A binder to this nuclear transport factor 2 family protein from Micrococcales faces a surface of mixed chemistry. Aromatic side chains on the strands and loops offer nonpolar area to cover, but they lie among carboxylates that are costly to bury without a polar partner. Structures and changes in binding alike are computed here, and no measurement has confirmed them.

The target: MSRPFSDAERVLLQRLASAAPDAGLLLAQVALAEHDGWWFEGSQSFDIATPDHAPEYFAGRLLSDGRQIGPGCSVRVDGAKPDSDANYIGEIFLWLRDGRLTAMEYYWVTDEMPDSLPRLDQLVD

The starting nanobody, numbered sequentially along its chain: EVQLVESGGGLVQTGGSLRLSCTASGSSISFNTMGWYRQVPGTQYELVAGISIRGSIHYEDSVKGRFTISRDNAKNTLYLQMNSLKPEDTGMYYCAGGWSGSPDRSWGQGTQVTVSS

The two are predicted to dock like this:
Amino acid sequence: MSRPFSDAERVLLQRLASAAPDAGLLLAQVALAEHDGWWFEGSQSFDIATPDHAPEYFAGRLLSDGRQIGPGCSVRVDGAKPDSDANYIGEIFLWLRDGRLTAMEYYWVTDEMPDSLPRLDQLVD
Amino acid sequence: EVQLVESGGGLVQTGGSLRLSCTASGSSISFNTMGWYRQVPGTQYELVAGISIRGSIHYEDSVKGRFTISRDNAKNTLYLQMNSLKPEDTGMYYCAGGWSGSPDRSWGQGTQVTVSS
């Protein structure tokens, strides 16, 4: 069962969508979409349920399995500092299929999986 | 399921070069964030270089400017070009991917790099 995004989730999704060309289309999808479940216990990646009437978005690279790679950011410990071993965490980005958001993926390269979504000040375009 | 096989390791003198390869089967590397990791025995793994599904690249500070990660989607192969090698680059090198979609990463068996002085 899907649920409304929390305020923190919505702000994060809006920030990611704003990195895209034609950001208005993705922002309209975020306004209509809902959280459709974490990928697994403890995951900070989640599925997104986007209604069929949402505006479509076809920018981004299309993969051979039909998924589209949407906008994303690098995630750092401190987004104001340069990239380094001590400062780099990974990347967070949006997935689409058939022009609609389907997931947000947060991947990491650190030894420990992140236990929370990143703050906006950790994100770098 | 994805299977990863590393190759290209060996013994090389300081200042030398090696090119590591990681060939994937069971899934396309273009569907995953991929990385090269290294381990000195008895220590934790450290990321050497990563390339995201979006094409973003990150290097460990100590290898930046000397190592280059790349991929060839047609050959389903990830590469690590290692130039200006130093004895401190010695270790077992693994390629890995798939961690975002599962708590378990897919790892290769590793390939040994040994840099002599």
């Amino acid at each position: 069962m899907s649920r409304p995004f929390s305020d923190a989730e919505r702000v994060l999704l809006q920030r990611l969508a704003s990195a895209a060309p034609d950001a208005g289309l993705l922002l309209a999808q975020v306004a209509l979409a809902e959280h459709d479940g974490w990928w697994f216990e403890g995951s900070q990646s989640f599925d997104i349920a986007t209604p069929d009437h949402a505006p479509e978005y076809f920018a981004g690279r299309l993969l051979s399995d039909g998924r589209q790679i949407g906008p994303g950011c690098s995630v750092r410990v401190d987004g104001a500092k340069p990239d380094s071993d001590a400062n780099y965490i990974g990347e967070i980005f949006l997935w689409l299929r058939d022009g609609r958001l389907t997931a947000m993926e947060y991947y990491w390269v650190t030894d420990e999986m992140p236990d929370s979504l990143p703050r906006l000040d950790q994100l770098v375009d | 399921e994805v299977q990863l096989v590393e190759s290209g390791g060996g013994l090389v003198q300081t200042g030398g070069s090696l090119r590591l390869s990681c060939t994937a089967s069971g899934s396309s590397i273009s569907f995953n964030t991929m990385g090269w990791y290294r381990q000195v025995p008895g220590t934790q793994y450290e990321l050497v270089a990563g390339i995201s599904i979006r094409g973003s690249i990150h290097y460990e500070d100590s290898v930046k400017g000397r190592f280059t990660i790349s991929r060839d989607n047609a050959k389903n192969t990830l590469y690590l070009q290692m130039n200006s090698l130093k004895p401190e680059d010695t270790g077992m090198y693994y390629c890995a991917g798939g961690w975002s979609g599962s708590p378990d990463r897919s790892w290769g068996q590793g390939t040994q790099v040994t840099v002599s002085s």

At the outset, the binder's CDR2 gathers around target Glu91, which hydrogen-bonds to Ser52 and Ser56 and forms a salt bridge with Arg54. Binder Ile53 lies against target Phe93 and Trp95, and binder His58 hydrogen-bonds to target Asp83. In CDR3, Trp99 rests on the target's Trp108.

The first candidate, S52G/W99Y, is predicted to be neutral, so the starting design remains the current lead. Glycine gives up the serine's contacts with target Glu91 and Tyr107, while tyrosine stays against target Trp108 and adds a main-chain hydrogen bond to it. Loss and gain may cancel.

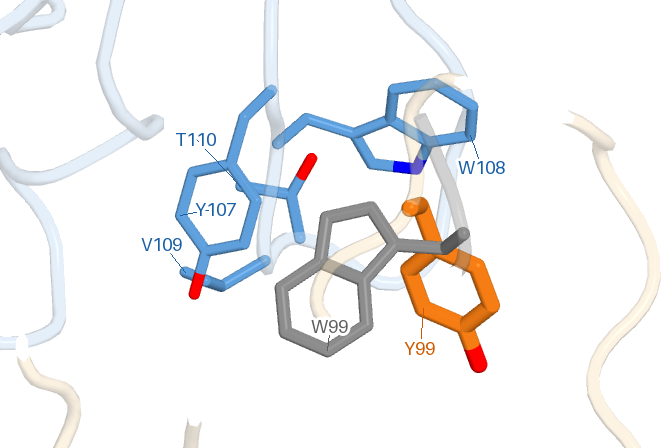
W99Y near target Tyr107, Trp108, Val109 and Thr110, with the old side chain gray, the new one orange and target residues blue. These views use one predicted model apiece and draw its polar contacts as dashes; the description keeps to bonds found in a majority of the models.

With S100R/S102T, predicted binding is again about the same, and the pair is not kept. In CDR3, Arg100 reaches target Trp39 and forms a salt bridge with target Asp47, while Thr102 only grazes target Phe40. Binder Ser52 loses its bond to Glu91, perhaps offsetting the new ion pair.

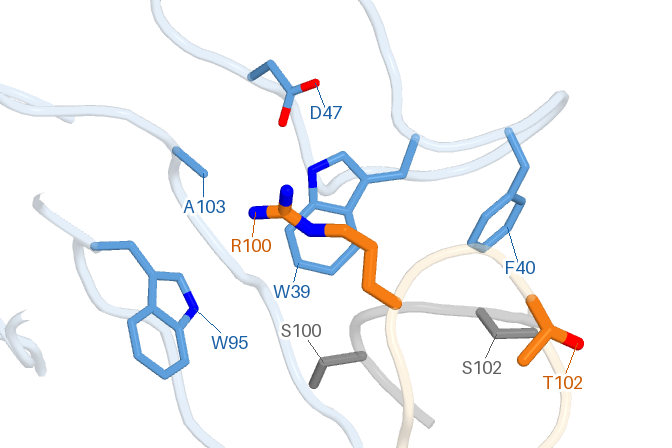
S100R/S102T near target Trp39, Phe40 and Asp47, with the old binder laid onto the new pose.

T33S/S56K is a better predicted binder and becomes the current lead. In CDR1, Ser33 touches target Tyr107 as threonine did. Lys56 lies against target Glu91, although both positions 52 and 56 lose their hydrogen bonds to it. A positive charge near the carboxylate could help, but no salt bridge appears, and the contacts leave the gain unexplained.

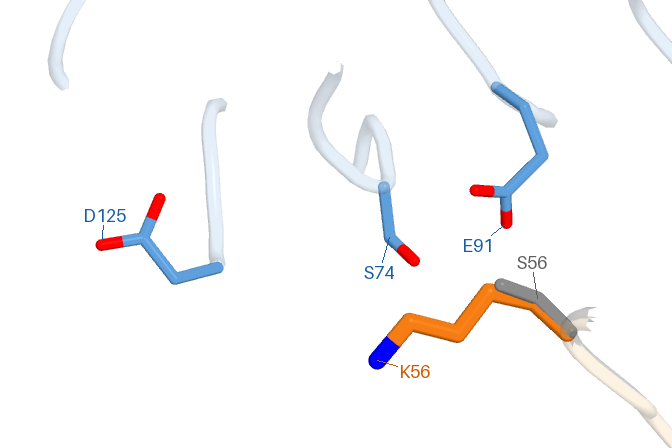
S56K beside target Ser74, Glu91 and Asp125.

W99F/R105W is predicted to bind far worse and is discarded. No reliable pose emerges. In the current lead, binder Trp99 has no steady contact, whereas binder Arg105 hydrogen-bonds to the backbone of target Trp108. Losing that arginine is a plausible cause, though the replacements cannot be separated.

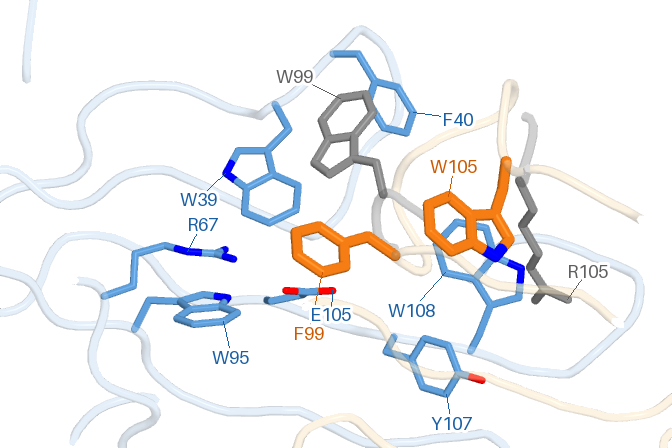
W99F/R105W with target Trp39, Phe40, Tyr107 and Trp108.

The modelled interface improves with S33I/W99R, which is carried forward. Isoleucine extends position 33's contact from target Tyr107 to Tyr88 and Val109, and binder Asn32 gains a hydrogen bond to target Glu105, while binder Phe31 leaves target Leu63 and Asp65. Arg99 has no steady partner, so broader packing is the visible gain, although a cation may also suit this acidic surface.

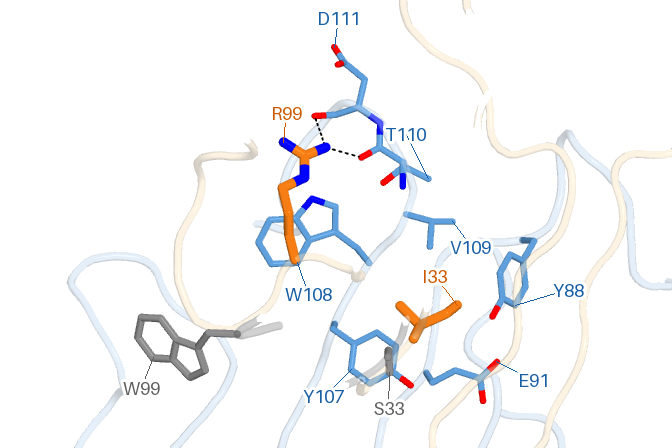
S33I/W99R near target Tyr88, Tyr107, Trp108 and Val109.

Y59N/G98S leaves predicted binding essentially unchanged and is not adopted. CDR2 position 59 only brushes target Asp85 with either side chain, and Ser98 in CDR3 loses the glycine's marginal contact with target Tyr107. Little is at stake in either contact.

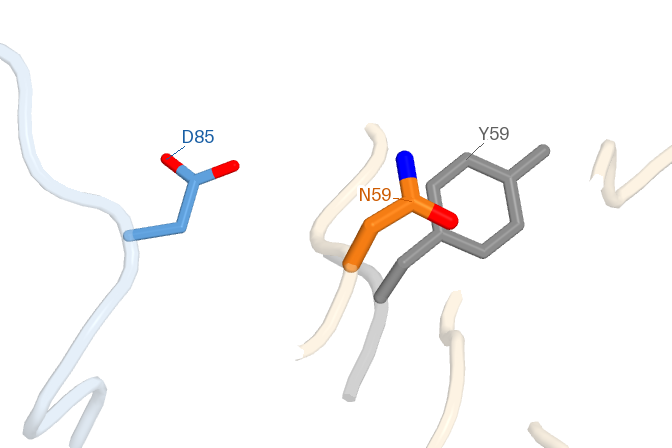
Y59N beside target Asp85.

Predicted binding is stronger for I33S/K56T/G98L, the new current lead. Leu98 covers target Tyr107 and Trp108, which glycine has no side chain to do. Thr56 hydrogen-bonds to target Glu91, binder Ser52 regains its own bond there, and binder Phe31 returns to Leu63 and Asp65. Together these seem to outweigh the packing surrendered at position 33 and the lost contacts of binder Asn32.

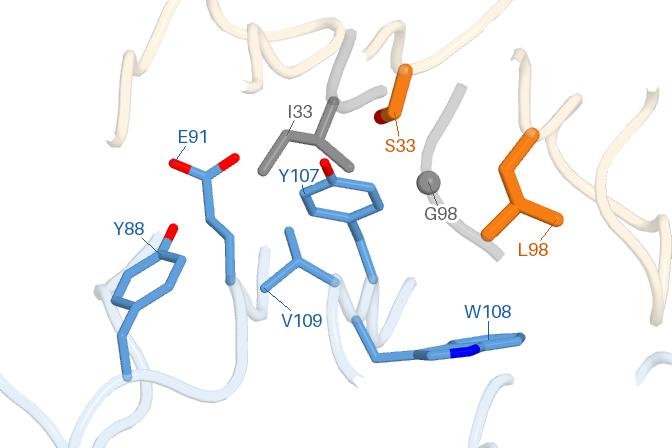
I33S/G98L among target Tyr88, Tyr107, Trp108 and Val109.

S33L/I53V is a poorer predicted binder and is set aside. Leu33 reaches only target Tyr107, as serine does, and Val53 keeps the main-chain bond to target Arg61 and its nonpolar packing. The losses lie in CDR3, where Leu98 leaves target Trp108 and Arg105 loses its bonds to the target backbone, suggesting an indirect shift of that loop.

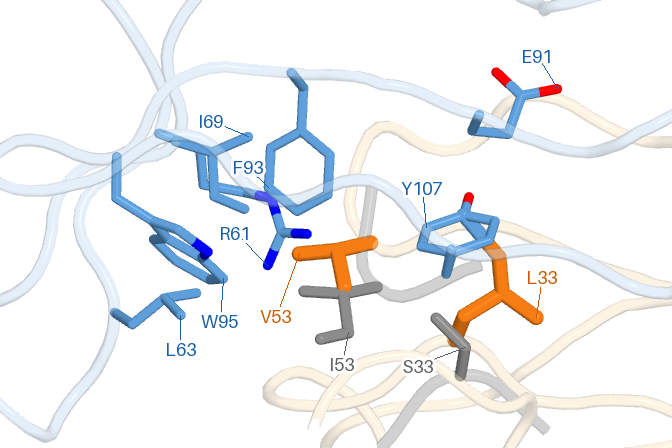
I53V/S33L with target Arg61, Ile69, Phe93, Trp95 and Tyr107.

H58Y/Y59S is predicted to be deleterious and is dropped. Tyr58 lies against target Asp85, Tyr88 and Val109 but lacks the histidine's hydrogen bond to Asp83, and Ser59 has no steady contact. CDR3 also exchanges some contacts. Wider packing may be a poor substitute for the bond to that carboxylate.

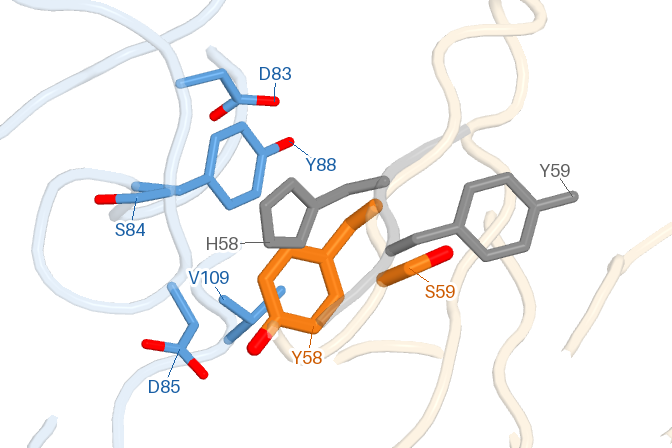
H58Y/Y59S near target Asp83, Asp85, Tyr88 and Val109.

S30L/G101A is predicted to bind better and takes over as the current lead. Leu30 in CDR1 only skims target Leu63, as serine did, but Ala101 settles against target Trp39, which glycine hardly reached. Binder Arg54 and Arg99 gain hydrogen bonds to the backbone of target Gly72 and Trp108, respectively, and binder Leu98 moves from Trp108 to Val109. Alanine may steady CDR3, although its effect is not isolated.

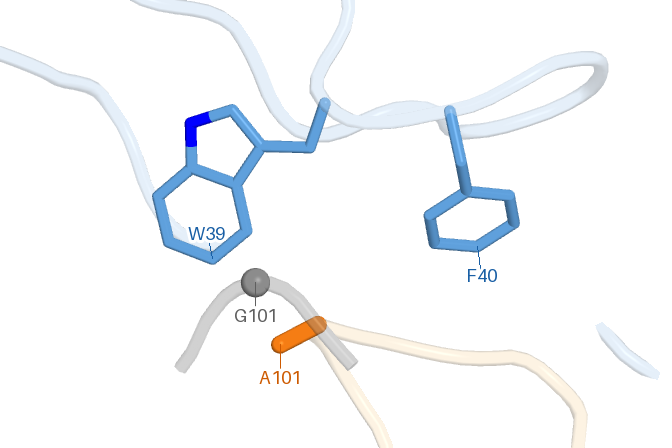
G101A beside target Trp39 and Phe40.

The modelled interface deteriorates sharply with L98Q/P103I, and the current lead stands. Gln98 keeps target Tyr107 but loses Val109, while Ile103 touches target Trp108 instead of the proline's partner, Phe40. Binder Arg99 trades its main-chain bond to Trp108 for a salt bridge with target Asp65. A polar group on a nonpolar patch and the loss of proline's rigidity could both unsettle CDR3.

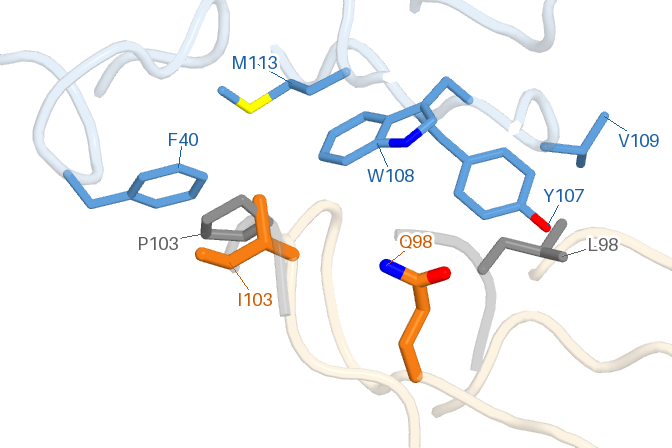
P103I/L98Q near target Phe40, Tyr107, Trp108 and Val109.

For S52A/L98V/S102H, predicted binding is weaker, and nothing is retained. Ala52 cannot hydrogen-bond to target Glu91, the shorter Val98 misses target Val109, and His102 stays as peripheral as serine. Binder Ile53 also swaps its main-chain partner from target Arg61 to Tyr107, so the pose probably shifts.

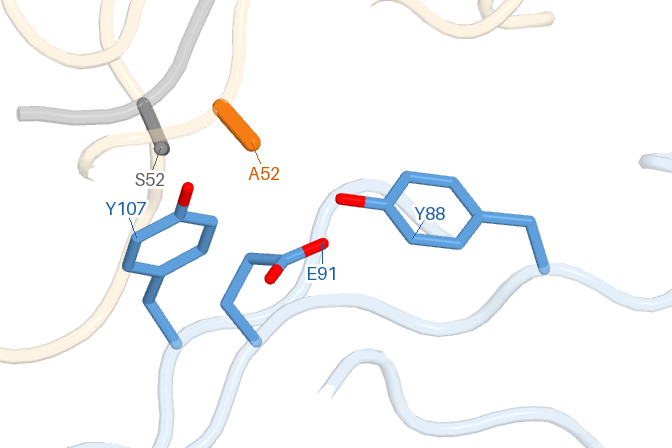
S52A with target Tyr88, Glu91 and Tyr107.

S52T/R99K is a much poorer predicted binder and is rejected. Thr52 preserves the bond to target Glu91, and Lys99 keeps the contacts with target Trp108. What disappears is the arginine's hydrogen bonding to the backbone of target Thr110 and Asp111. Its forked guanidinium group may matter beyond its charge, though threonine's extra methyl could also crowd position 52.

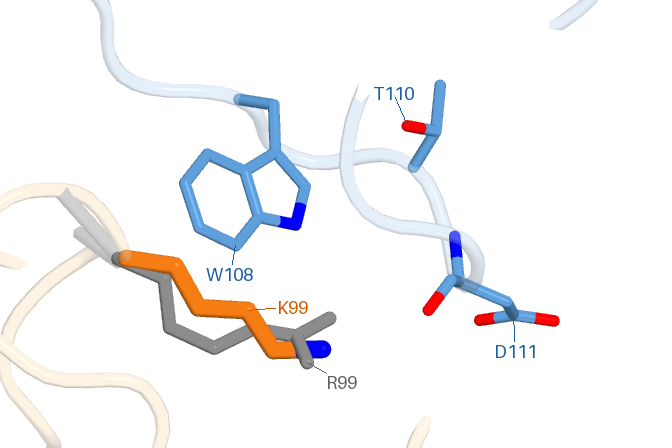
R99K beside target Trp108, Thr110 and Asp111.

S52R/H58N/A101F is predicted to be strongly deleterious and is not carried forward. It yields no dependable pose, so blame cannot be assigned. Large side chains replace small ones that sit against target Tyr107 and Trp39, and the histidine that bonds to target Asp83 is removed.

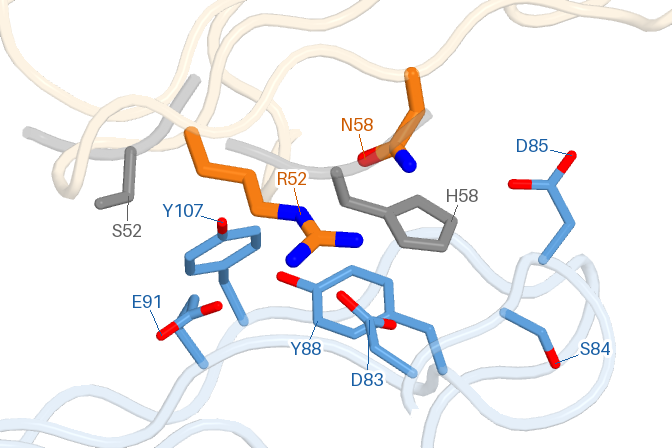
S52R/H58N with target Asp83, Tyr88, Glu91 and Tyr107.

Predicted binding is far weaker with R54M/H58Y/R99Y, leaving the current lead in place. Met54 retains much of the arginine's packing but loses the salt bridge to target Glu91 and the bond to target Gly72. Tyr58 bonds to target Asp85 instead of Asp83, and Tyr99 holds target Trp108 without bonding to Thr110 or Asp111. Packing alone seems unable to replace these polar links.

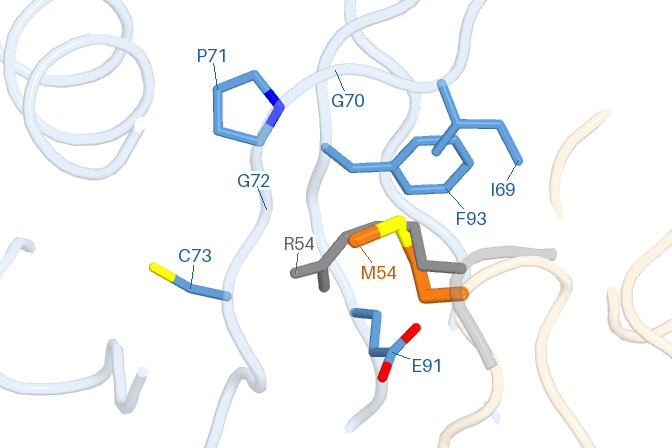
R54M among target Ile69, Gly72, Glu91 and Phe93.

S52N/S102W is predicted to bind much worse and is also left behind. Asn52 hydrogen-bonds to target Tyr107 instead of Glu91, while binder Thr56 and His58 lose their bonds to Glu91 and Asp83. Trp102 merely grazes target Phe40, so disruption of the CDR2 network is the likelier explanation.

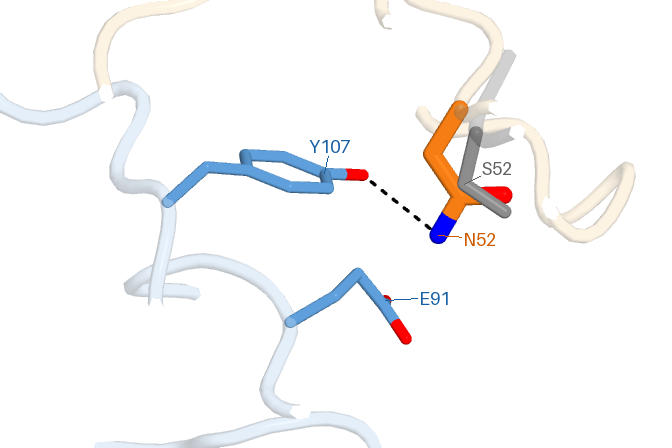
S52N beside target Glu91 and Tyr107.

The best design overall is the one produced by S30L/G101A. It carries S30L/T33S/S56T/G98L/W99R/G101A relative to the start and is a far better predicted binder, with a confidently modelled interface.

Its sequence: EVQLVESGGGLVQTGGSLRLSCTASGSSILFNSMGWYRQVPGTQYELVAGISIRGTIHYEDSVKGRFTISRDNAKNTLYLQMNSLKPEDTGMYYCAGLRSASPDRSWGQGTQVTVSS

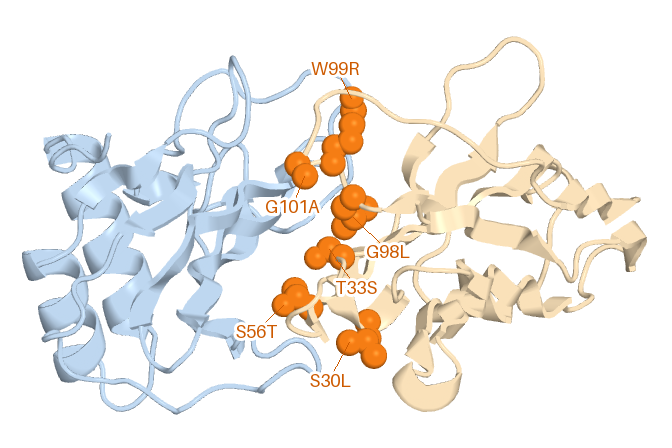
The whole final complex, with the target pale blue, the binder pale orange and side chains that differ from the start as orange spheres.

The predictions favor a binder that satisfies the target's carboxylates while covering the aromatic surface beside them, with the caveat that no replacement was tested alone. In CDR2, that means small hydroxyl side chains at 52 and 56 and arginine at 54 around target Glu91, a branched aliphatic residue at 53 over target Phe93 and Trp95, and histidine at 58 for target Asp83. In CDR3, they favor leucine at 98 on target Tyr107 and Val109, arginine at 99 along the target backbone from Trp108 to Asp111, and compact Ala101 and Pro103 against target Trp39 and Phe40. Serine suffices at binder position 33, and position 102 offers little contact to gain. The predictions argue against enlarging Ser52, replacing His58, shortening Leu98 or making it polar, and giving up the hydrogen bonds of Arg54 or Arg99 for packing or charge alone.